Interviewer: What makes this target's surface a hard one to bind?

Designer: It asks for two kinds of chemistry at once. The target is the protein component of ribonuclease P from a Clostridiaceae bacterium, the protein partner of an RNA-based enzyme that trims precursor tRNAs. The site has greasy patches, with phenylalanines, leucines and a valine, set among many arginines and lysines. A binder must bury nonpolar side chains against the first and answer the second with acids or hydrogen bonds, without bringing its own positive charge too close.

Interviewer: Here are the two chains, each numbered from one.
Target: MTKTVALKKNYEFSRVFRRGKQLRAKTVSLCYYRNSYGINRLGVTTPRKVGGAVVRNRLKRLLRESYREYRDDLEPGWDIVLLAKRGQDMPTYHEIHRDLGILLNRAGLLRQKSQGKS
Starting binder, a minibinder of 86 residues: QTIEEIYLEGKRQLRRIAEESPDPPEETIRTYRAVKRVFKRFMKDAETPEEARNVKNMMVLMMENGADVPGDDEDDDGFFFFGDDD

Predicted structure:
């Protein structure tokens, strides 16, 4: 039911980059920082040189679709920036989804079952 | 390491990446100028060396990936924008 709210302003990205934490995986990097709005906001970026507009738009779609599958499982109140990583081959949806899940879990952004939190 | 030293180191790193880029020179220069402008702007907001290092690391990552300045793509919820701001 929740819609994805986008990061829009440069100072919003600046705050995430200055104060946020960064985690890296093979196909995706994650940067995130707590906000005061009680909702999650998403920014995405892709490499410009992986093949042109069609390829870049596909990467953006894969990132957004993968994020949407986790969206209802996320802790609220985070500004999140995803960066697709430049590689020799186009990543598959499964690779991006897997890597995003790993990063969100390491960041503590996935809602924890009581037994799963240390 | 001071914020100023981190900024100078970051500029040197961005220049090195641009000089070593396999991309056409025109595209590389466009990306380099955009990333450098954003880097300068974000560094003005850095209050500690740690914040400055975080900004530097992110700008280097973007330069290495050849990230475009995003256009306005209004069709979906997941947009973001890099650009100059006064």
């Amino acid at each position: 039911m929740t819609k994805t709210v986008a990061l829009k302003k440069n100072y919003e990205f600046s705050r995430v980059f200055r104060r946020g934490k960064q985690l890296r995986a093979k196909t995706v990097s994650l940067c995130y920082y707590r906000n005061s709005y009680g909702i999650n906001r998403l920014g995405v970026t892709t490499p410009r040189k992986v093949g042109g507009a069609v390829v870049r738009n596909r990467l953006k779609r894969l990132l957004r679709e993968s994020y949407r599958e986790y969206r209802d499982d996320l802790e609220p109140g985070w500004d999140i920036v995803l960066l697709a990583k430049r590689g020799q081959d186009m990543p598959t949806y499964h690779e991006i989804h897997r890597d995003l899940g790993i990063l969100l879990n390491r960041a503590g952004l996935l809602r924890q079952k009581s037994q799963g939190k240390s | 390491q001071t914020i100023e030293e981190i900024y100078l180191e970051g500029k040197r790193q961005l220049r090195r990446i641009a000089e070593e880029s396999p991309d056409p020179p025109e595209e590389t220069i466009r990306t380099y100028r955009a990333v450098k402008r954003v880097f300068k702007r974000f560094m003005k907001d850095a209050e500690t060396p740690e914040e400055a290092r975080n900004v530097k690391n992110m700008m280097v990552l973007m330069m290495e990936n050849g990230a475009d300045v995003p256009g306005d793509d209004e069709d979906d919820d997941g947009f973001f924008f890099f650009g100059d701001d006064d």

Designer: One caution: the structures, and the direction of every change in binding, are computed predictions that no measurement has confirmed. In the starting model, binder Phe42, Met58, Met59 and Met62 sit on target Phe17, while binder Glu51 forms salt bridges with target Arg18 and Arg19. This design is the first baseline.

Interviewer: Begin with the mutant that combines E27D, M58L and F81S. What do the old residues do?

Designer: Met58, in helix 3, packs against target Phe17, Gln22 and Cys31. Glu27, in helix 2, only grazes target Arg48, and Phe81, in a loop, has a similarly slight contact with target Asn10. The triple mutant ranks lower than the baseline, which stays as it is. The model gives no trustworthy placement for the new side chains, so the contacts can't assign blame. One possible factor is the loss of nonpolar surface when phenylalanine becomes the small, polar serine.

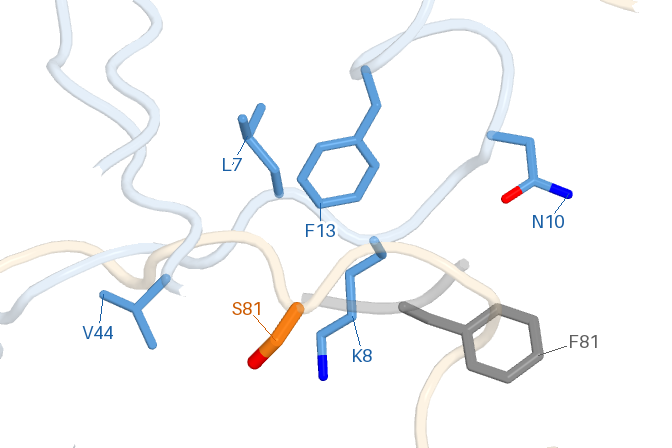
Close-up of F81S laid onto the earlier design's pose, with the old side chain in gray, the new one in orange and target residues including Asn10 and Phe13 in blue. Here and below, any dashes link polar atoms that lie close in one sampled model; some don't hold up in repeat predictions, and the text doesn't count them.

Interviewer: Next come R30S, E47S and V55I together.

Designer: Binder Arg30, in helix 2, lies near target Arg48, like charge facing like. Glu47, in a loop, makes a salt bridge with target Arg19, and Val55, in helix 3, packs on target Arg18. By the model, this mutant is less likely to bind, and the baseline is kept. Its interface isn't reliably resolved. Serine at 47 can't carry the negative charge that pairs with Arg19, which may outweigh any relief from removing Arg30, but the three edits aren't separated.

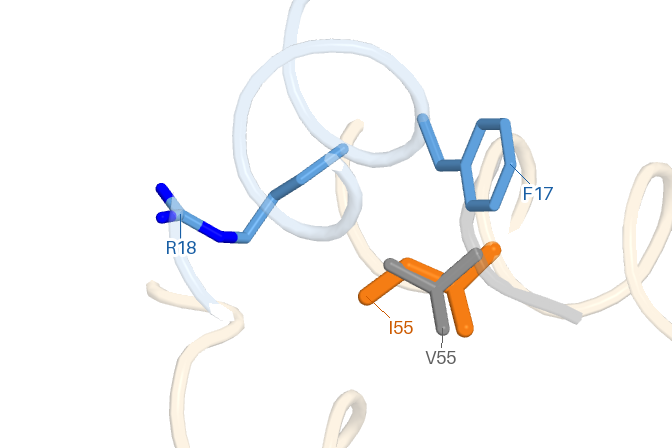
Close-up of V55I beside target Phe17 and Arg18.

Interviewer: What about D23V, A67L and E74D?

Designer: Asp23, in a loop, packs on target Lys49 and forms a salt bridge with it. Ala67, also in a loop, lies only lightly against the stretch from target Thr45 to Arg48. Glu74 has no lasting target contact. The calculation favors this mutant, so all three edits enter the baseline. Leu67 now packs on target Thr45, Thr46, Pro47 and Leu83, while Val23 just grazes Arg86 and Asp74 touches nothing steadily. The pose shifts too, bringing binder Glu27 onto Lys49 and Asn65 onto Lys85. Leucine's larger nonpolar surface probably helps, though the credit belongs to the trio.

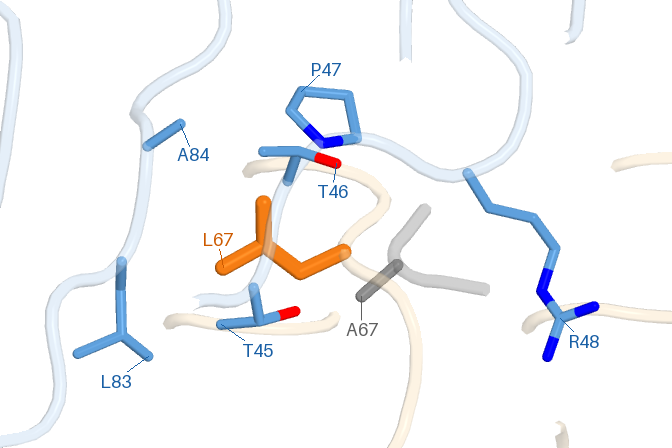
Close-up of A67L with target Thr45, Thr46, Pro47 and Leu83.

Interviewer: From that baseline, D45E, L67I and D76G.

Designer: Asp45, in helix 2, hydrogen-bonds to target Ser14 and packs on target Arg18. Leu67 has the packing just described, and Asp76, in a loop, hydrogen-bonds to target Asn57. The mutant is predicted to be strongly deleterious, and the baseline doesn't change. No dependable pose emerges. Glycine has no side chain to replace Asp76's, which may contribute, but this mutant alone can't say which edit matters most.

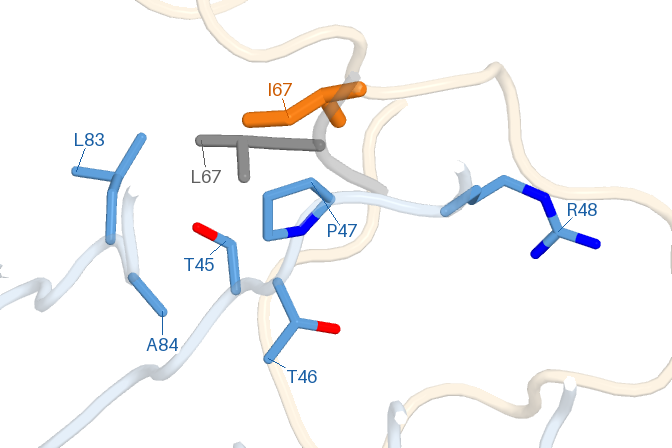
Close-up of L67I with target Thr45, Thr46, Pro47 and Leu83.

Interviewer: Then E27Y, L67W and D85E.

Designer: Glu27 now packs on target Lys49, Leu67 fills its nonpolar spot, and Asp85, near the end of the chain, has a glancing contact with target Thr4. This one ranks far lower, so nothing is carried forward. The new contacts can't be read with confidence. Tyrosine gives up the negative charge beside Lys49, and tryptophan is much bulkier than leucine; either could plausibly hurt.

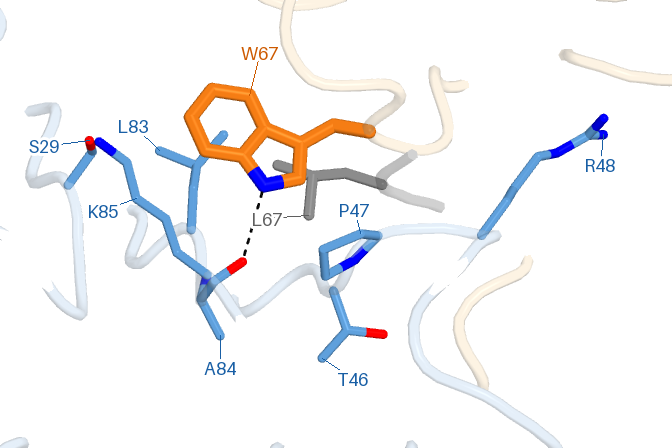
Close-up of L67W with target Thr46, Pro47, Leu83 and Lys85.

Interviewer: And F42H with N65K?

Designer: Phe42, in helix 2, packs on target Phe13, Ser14 and Phe17. Asn65, in helix 3, packs on target Lys85 and Arg86, and its side chain hydrogen-bonds to the backbone of Arg86. The calculation disfavors the pair heavily, and the baseline stands. Its pose is too uncertain to interpret. Both edits look unsuited on plain chemistry: histidine is more polar than phenylalanine, and lysine adds positive charge beside two basic residues.

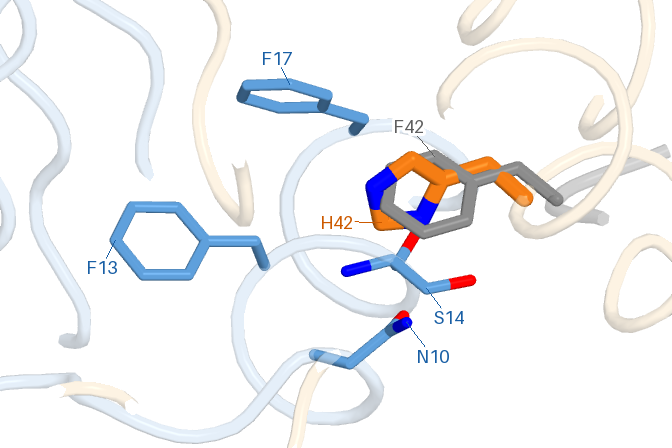
Close-up of F42H laid onto the earlier design's pose, with target Phe13, Ser14 and Phe17.

Interviewer: The next mutant has L67H, P70R and D76N.

Designer: Leu67 packs as before, Pro70 in the same loop region rests on target Phe13 and Phe17, and Asp76 hydrogen-bonds to target Asn57. The mutant is less likely to bind, by the model, and is set aside. Here the contacts are readable. His67 keeps the packing and adds hydrogen bonds to Thr45 and to the backbone of Thr46 and Ala84. Yet Arg70 ends up near target Arg48, Asn76 loses its steady contact, and the shifted pose costs Asp45 its bond to Ser14, even as binder Phe79 gains packing on Phe13, Val44 and Thr45. Repulsion between the two arginines is a likely part of the cost.

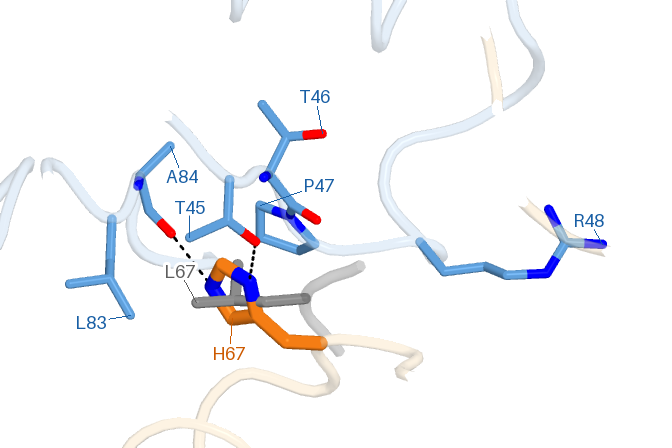
Close-up of L67H with target Thr45, Thr46, Pro47 and Ala84.

Interviewer: Now a single edit, D45E. What does Asp45 do in the baseline?

Designer: It hydrogen-bonds to target Ser14 and packs on target Arg18. Glutamate keeps the charge and is slightly longer. Even so, the edit is predicted to be deleterious by a wide margin, and Asp45 stays. The puzzle is that Glu45 shows the same listed contacts, so they don't explain the drop. The extra length may fit poorly, but that is a guess. The result does show that D45E alone is enough for a large predicted loss, which matters when reading the earlier mutant that contained it.

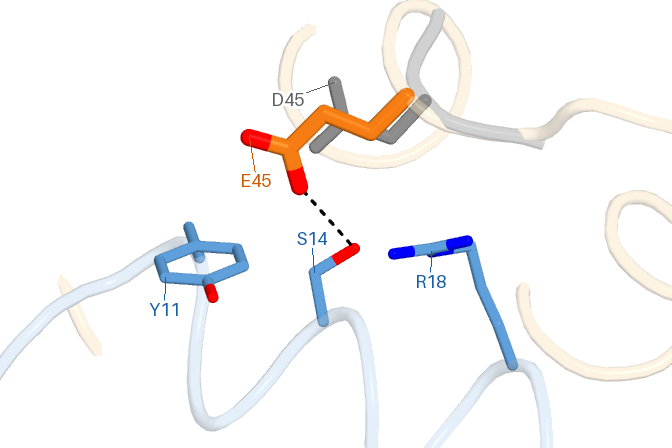
Close-up of D45E with target Tyr11, Ser14 and Arg18.

Interviewer: E51L and D76E come as a pair.

Designer: Glu51, in helix 3, packs on target Arg18 and Arg19 and forms salt bridges with both. Asp76 holds its hydrogen bond to target Asn57. The pair ranks far below the baseline, which is retained. The model can't place the new interface firmly. Leucine has no charge to offer two arginines, so losing those salt bridges is a reasonable suspect, although D76E is not ruled out.

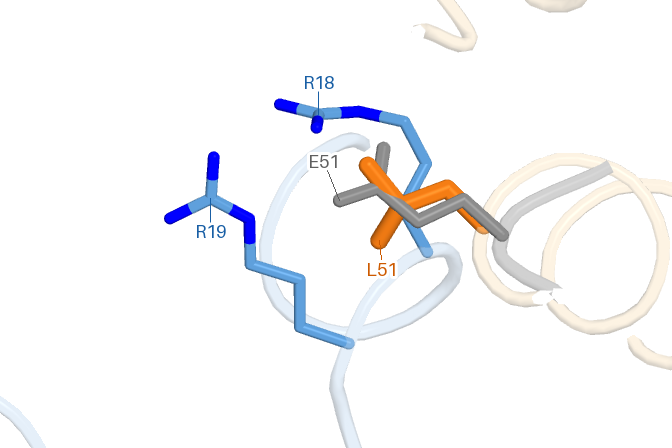
Close-up of E51L laid onto the earlier design's pose, with target Arg18 and Arg19.

Interviewer: What of D72Q, D84Y and D85L, all in the acidic tail region?

Designer: Asp72 has no steady target contact, Asp84 makes a salt bridge with target Arg64, and Asp85 lightly meets target Thr4. The calculation strongly disfavors the mutant, and all three aspartates remain. Again, no reliable contacts can be assigned. The edits remove three negative charges facing a very basic protein, which probably weakens the predicted attraction, but they can't be ranked against one another.

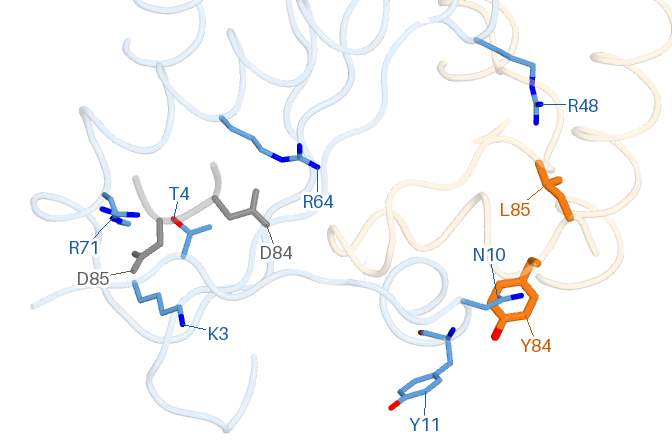
Close-up of D84Y and D85L laid onto the earlier design's pose, with target Lys3, Thr4 and Arg64.

Interviewer: Then L67A alone.

Designer: This takes Leu67, packed on target Thr45, Thr46, Pro47 and Leu83, back to the starting alanine while keeping the other accepted edits. It ranks lower, so leucine stays in the baseline. Ala67 only skims the same surface, and in the shifted pose binder Phe42 loses its packing on Phe13 and Met58 loses its packing on Leu83. Alanine is likely too small to fill this spot. Here the comparison is clean: in this background, leucine itself is favored over alanine.

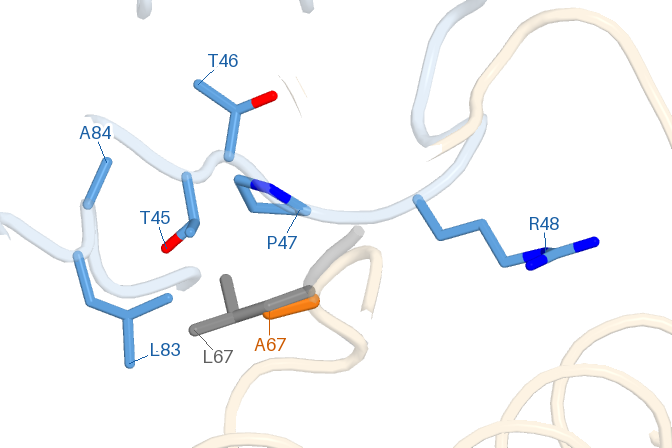
Close-up of L67A with target Thr45, Thr46, Pro47 and Leu83.

Interviewer: R41D, E51N and L67R?

Designer: Arg41, in helix 2, packs on target Asn10; Glu51 pairs with target Arg18 and Arg19; Leu67 covers its nonpolar patch. The mutant is predicted to be severely deleterious, and the baseline is unchanged. Its binding pose is unresolved. Asparagine lacks the charge that Glu51 uses, and arginine brings positive charge to a basic neighborhood, so both edits are plausible contributors.

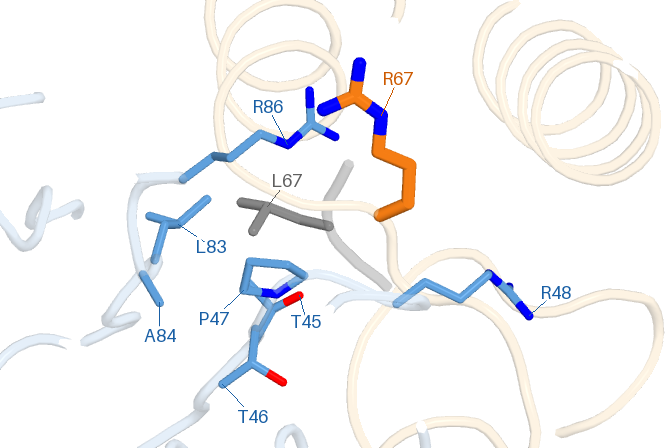
Close-up of L67R laid onto the earlier design's pose, with target Pro47, Arg48, Leu83 and Arg86.

Interviewer: Next, K11L and F82I.

Designer: Lys11, in helix 1, has no steady contact with the target, and neither does Phe82, in the C-terminal loop. This pair is more likely to bind, by the model, and both edits join the baseline. Ile82 now packs on target Thr4, Leu42 and Val44, whereas Leu11 still touches nothing steadily. The shift costs binder Arg41 its packing on Asn10 and Pro70 its packing on Phe13. The new nonpolar contact at 82 is the likeliest visible benefit, but K11L is not tested separately.

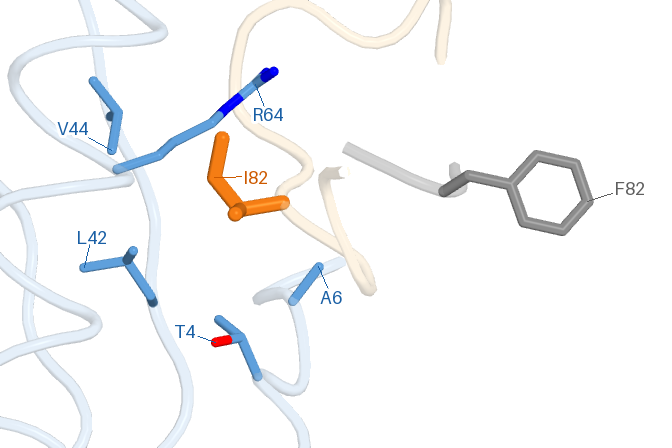
Close-up of F82I, the old binder laid onto the new pose, with target Thr4, Leu42 and Val44.

Interviewer: D45W, V55A and N57D follow.

Designer: Asp45 has its hydrogen bond to target Ser14 and its packing on Arg18. Val55 also packs on Arg18, and binder Asn57, in helix 3, lies loosely near target Gln22 and Arg24. The trio ranks much lower and leaves the baseline alone. The predicted pose isn't dependable. Tryptophan is far larger than aspartate and has no negative charge to set beside Arg18, a probable problem, but the other two edits may add to it.

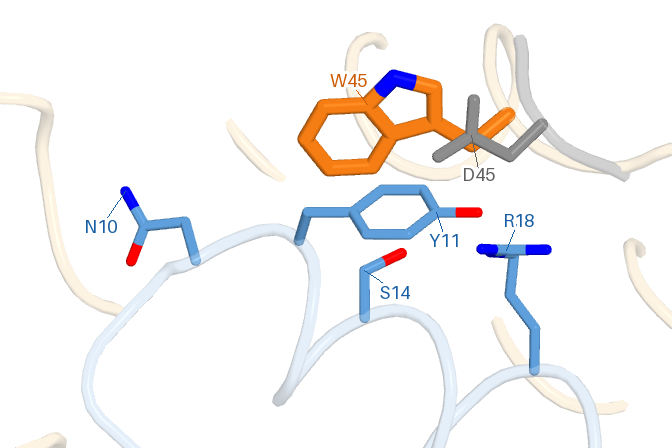
Close-up of D45W with target Asn10, Ser14 and Arg18.

Interviewer: And D45L, L67V and I82F?

Designer: The old residues are Asp45 on Ser14 and Arg18, Leu67 on its patch, and Ile82 on Thr4, Leu42 and Val44. By a large margin, the calculation disfavors this mutant, so none of it is kept. Leu45 still packs on Arg18 but loses the hydrogen bond, Val67 has only a faint contact with Arg48, and Phe82 has no steady one. Binder Gly66 and Asp68 also lose backbone hydrogen bonds to the target. The smaller valine probably covers less of the patch, one loss among several.

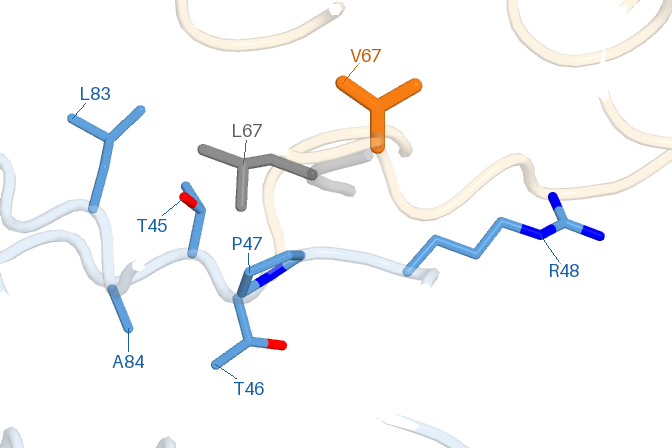
Close-up of L67V with target Thr45, Thr46, Pro47 and Leu83.

Interviewer: Then a single edit, G66Q.

Designer: Gly66, in the loop after helix 3, makes a backbone-to-backbone hydrogen bond with target Arg48. The edit is predicted to be beneficial, and Gln66 enters the baseline. That hydrogen bond is kept, and binder Val23 now packs on target Arg86. No steady contact is listed for the glutamine side chain itself, so the contacts explain the gain only in part.

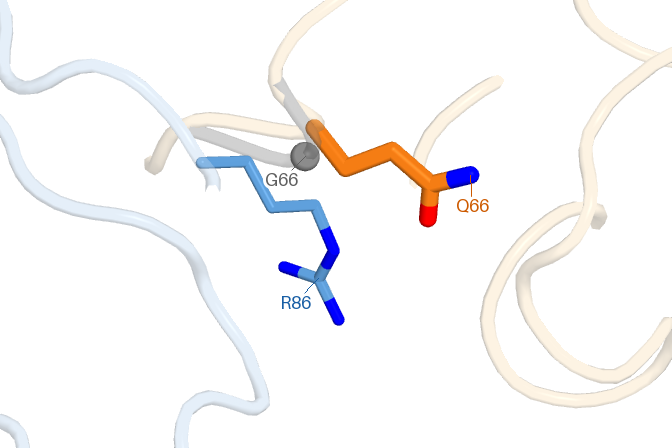
Close-up of G66Q with target Arg86.

Interviewer: G71A, also alone?

Designer: Gly71, in a loop, comes only marginally close to target Asn10. The edit is predicted to be neutral, and the baseline keeps glycine. Ala71 gains a hydrogen bond from its backbone to Asn10, yet the ranking hardly moves. An added contact need not bring a predicted gain.

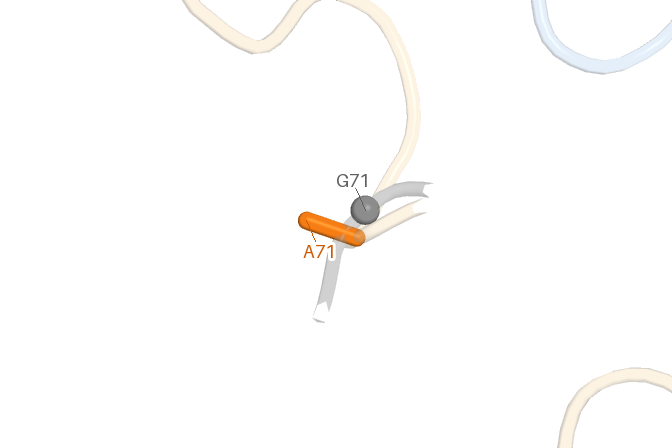
Close-up of G71A, with no target residue close enough to be drawn.

Interviewer: And E51W, D68Y and F81D?

Designer: Glu51 pairs with target Arg18 and Arg19. Asp68, in a loop, packs on target Arg48, and its backbone hydrogen-bonds to Thr45 and Thr46. Phe81 has a weak contact with target Ala6. The mutant ranks far lower, and the baseline is kept. The model offers no firm pose. Two acids facing arginines are lost, which may well cost more than the new acid at 81 returns.

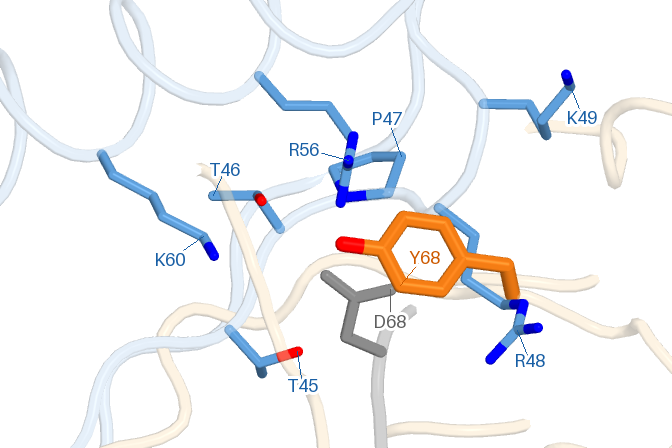
Close-up of D68Y laid onto the earlier design's pose, with target Thr45, Thr46, Arg48 and Arg56.

Interviewer: That is the last mutant. Where does the baseline end up?

Designer: The best design carries K11L, D23V, G66Q, A67L, E74D and F82I, and it is predicted to be far better than the start.
Final binder: QTIEEIYLEGLRQLRRIAEESPVPPEETIRTYRAVKRVFKRFMKDAETPEEARNVKNMMVLMMENQLDVPGDDDDDDGFFFIGDDD

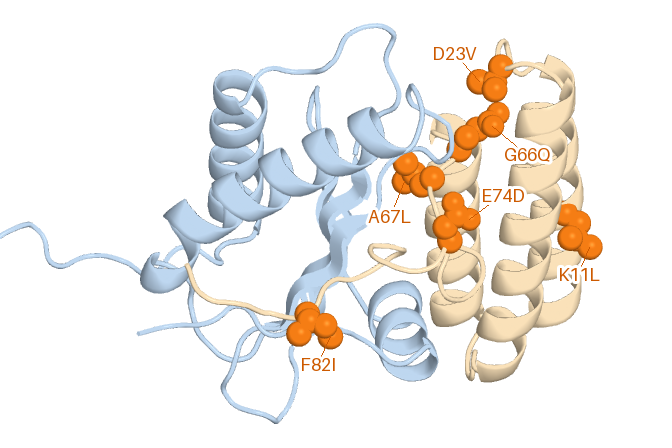
The whole final complex, with the target in pale blue, the binder in pale orange and the side chains that differ from the start as orange spheres.

Interviewer: So what does this target want from a binder?

Designer: The predictions favor a nonpolar core ringed by acids. Phe42 and the methionines at 58, 59 and 62 cover target Phe17, with Phe42 also reaching Phe13. The only mutants to change Phe42 or Met58 rank lower, but always with other edits present. Position 67 wants leucine: alanine loses on its own, while isoleucine, valine, tryptophan, histidine and arginine all appear in losing combinations, so their individual costs are unknown. Isoleucine at 82 looks useful, with the same reservation.

Around that core, the arginines call for well-placed acids. Asp45 is the clearest case, since even glutamate is strongly disfavored there. Glu51 faces Arg18 and Arg19, and each mutant that replaces it ranks far lower, though never by that edit alone. Glu47 and Asp68 also meet arginines, and keeping them is the cautious choice. Asn65 suits the stretch at Lys85 and Arg86, where a polar, uncharged side chain can hydrogen-bond. In the loop, glutamine at 66 is favored by itself, while alanine at 71 makes no real difference.

What to avoid is new positive charge near Arg48 or Arg86, the loss of several acids at once, and the assumption that a similar residue will do. D45E keeps every listed contact and still falls far behind, so contacts are a guide to the predicted ranking, not a substitute for it.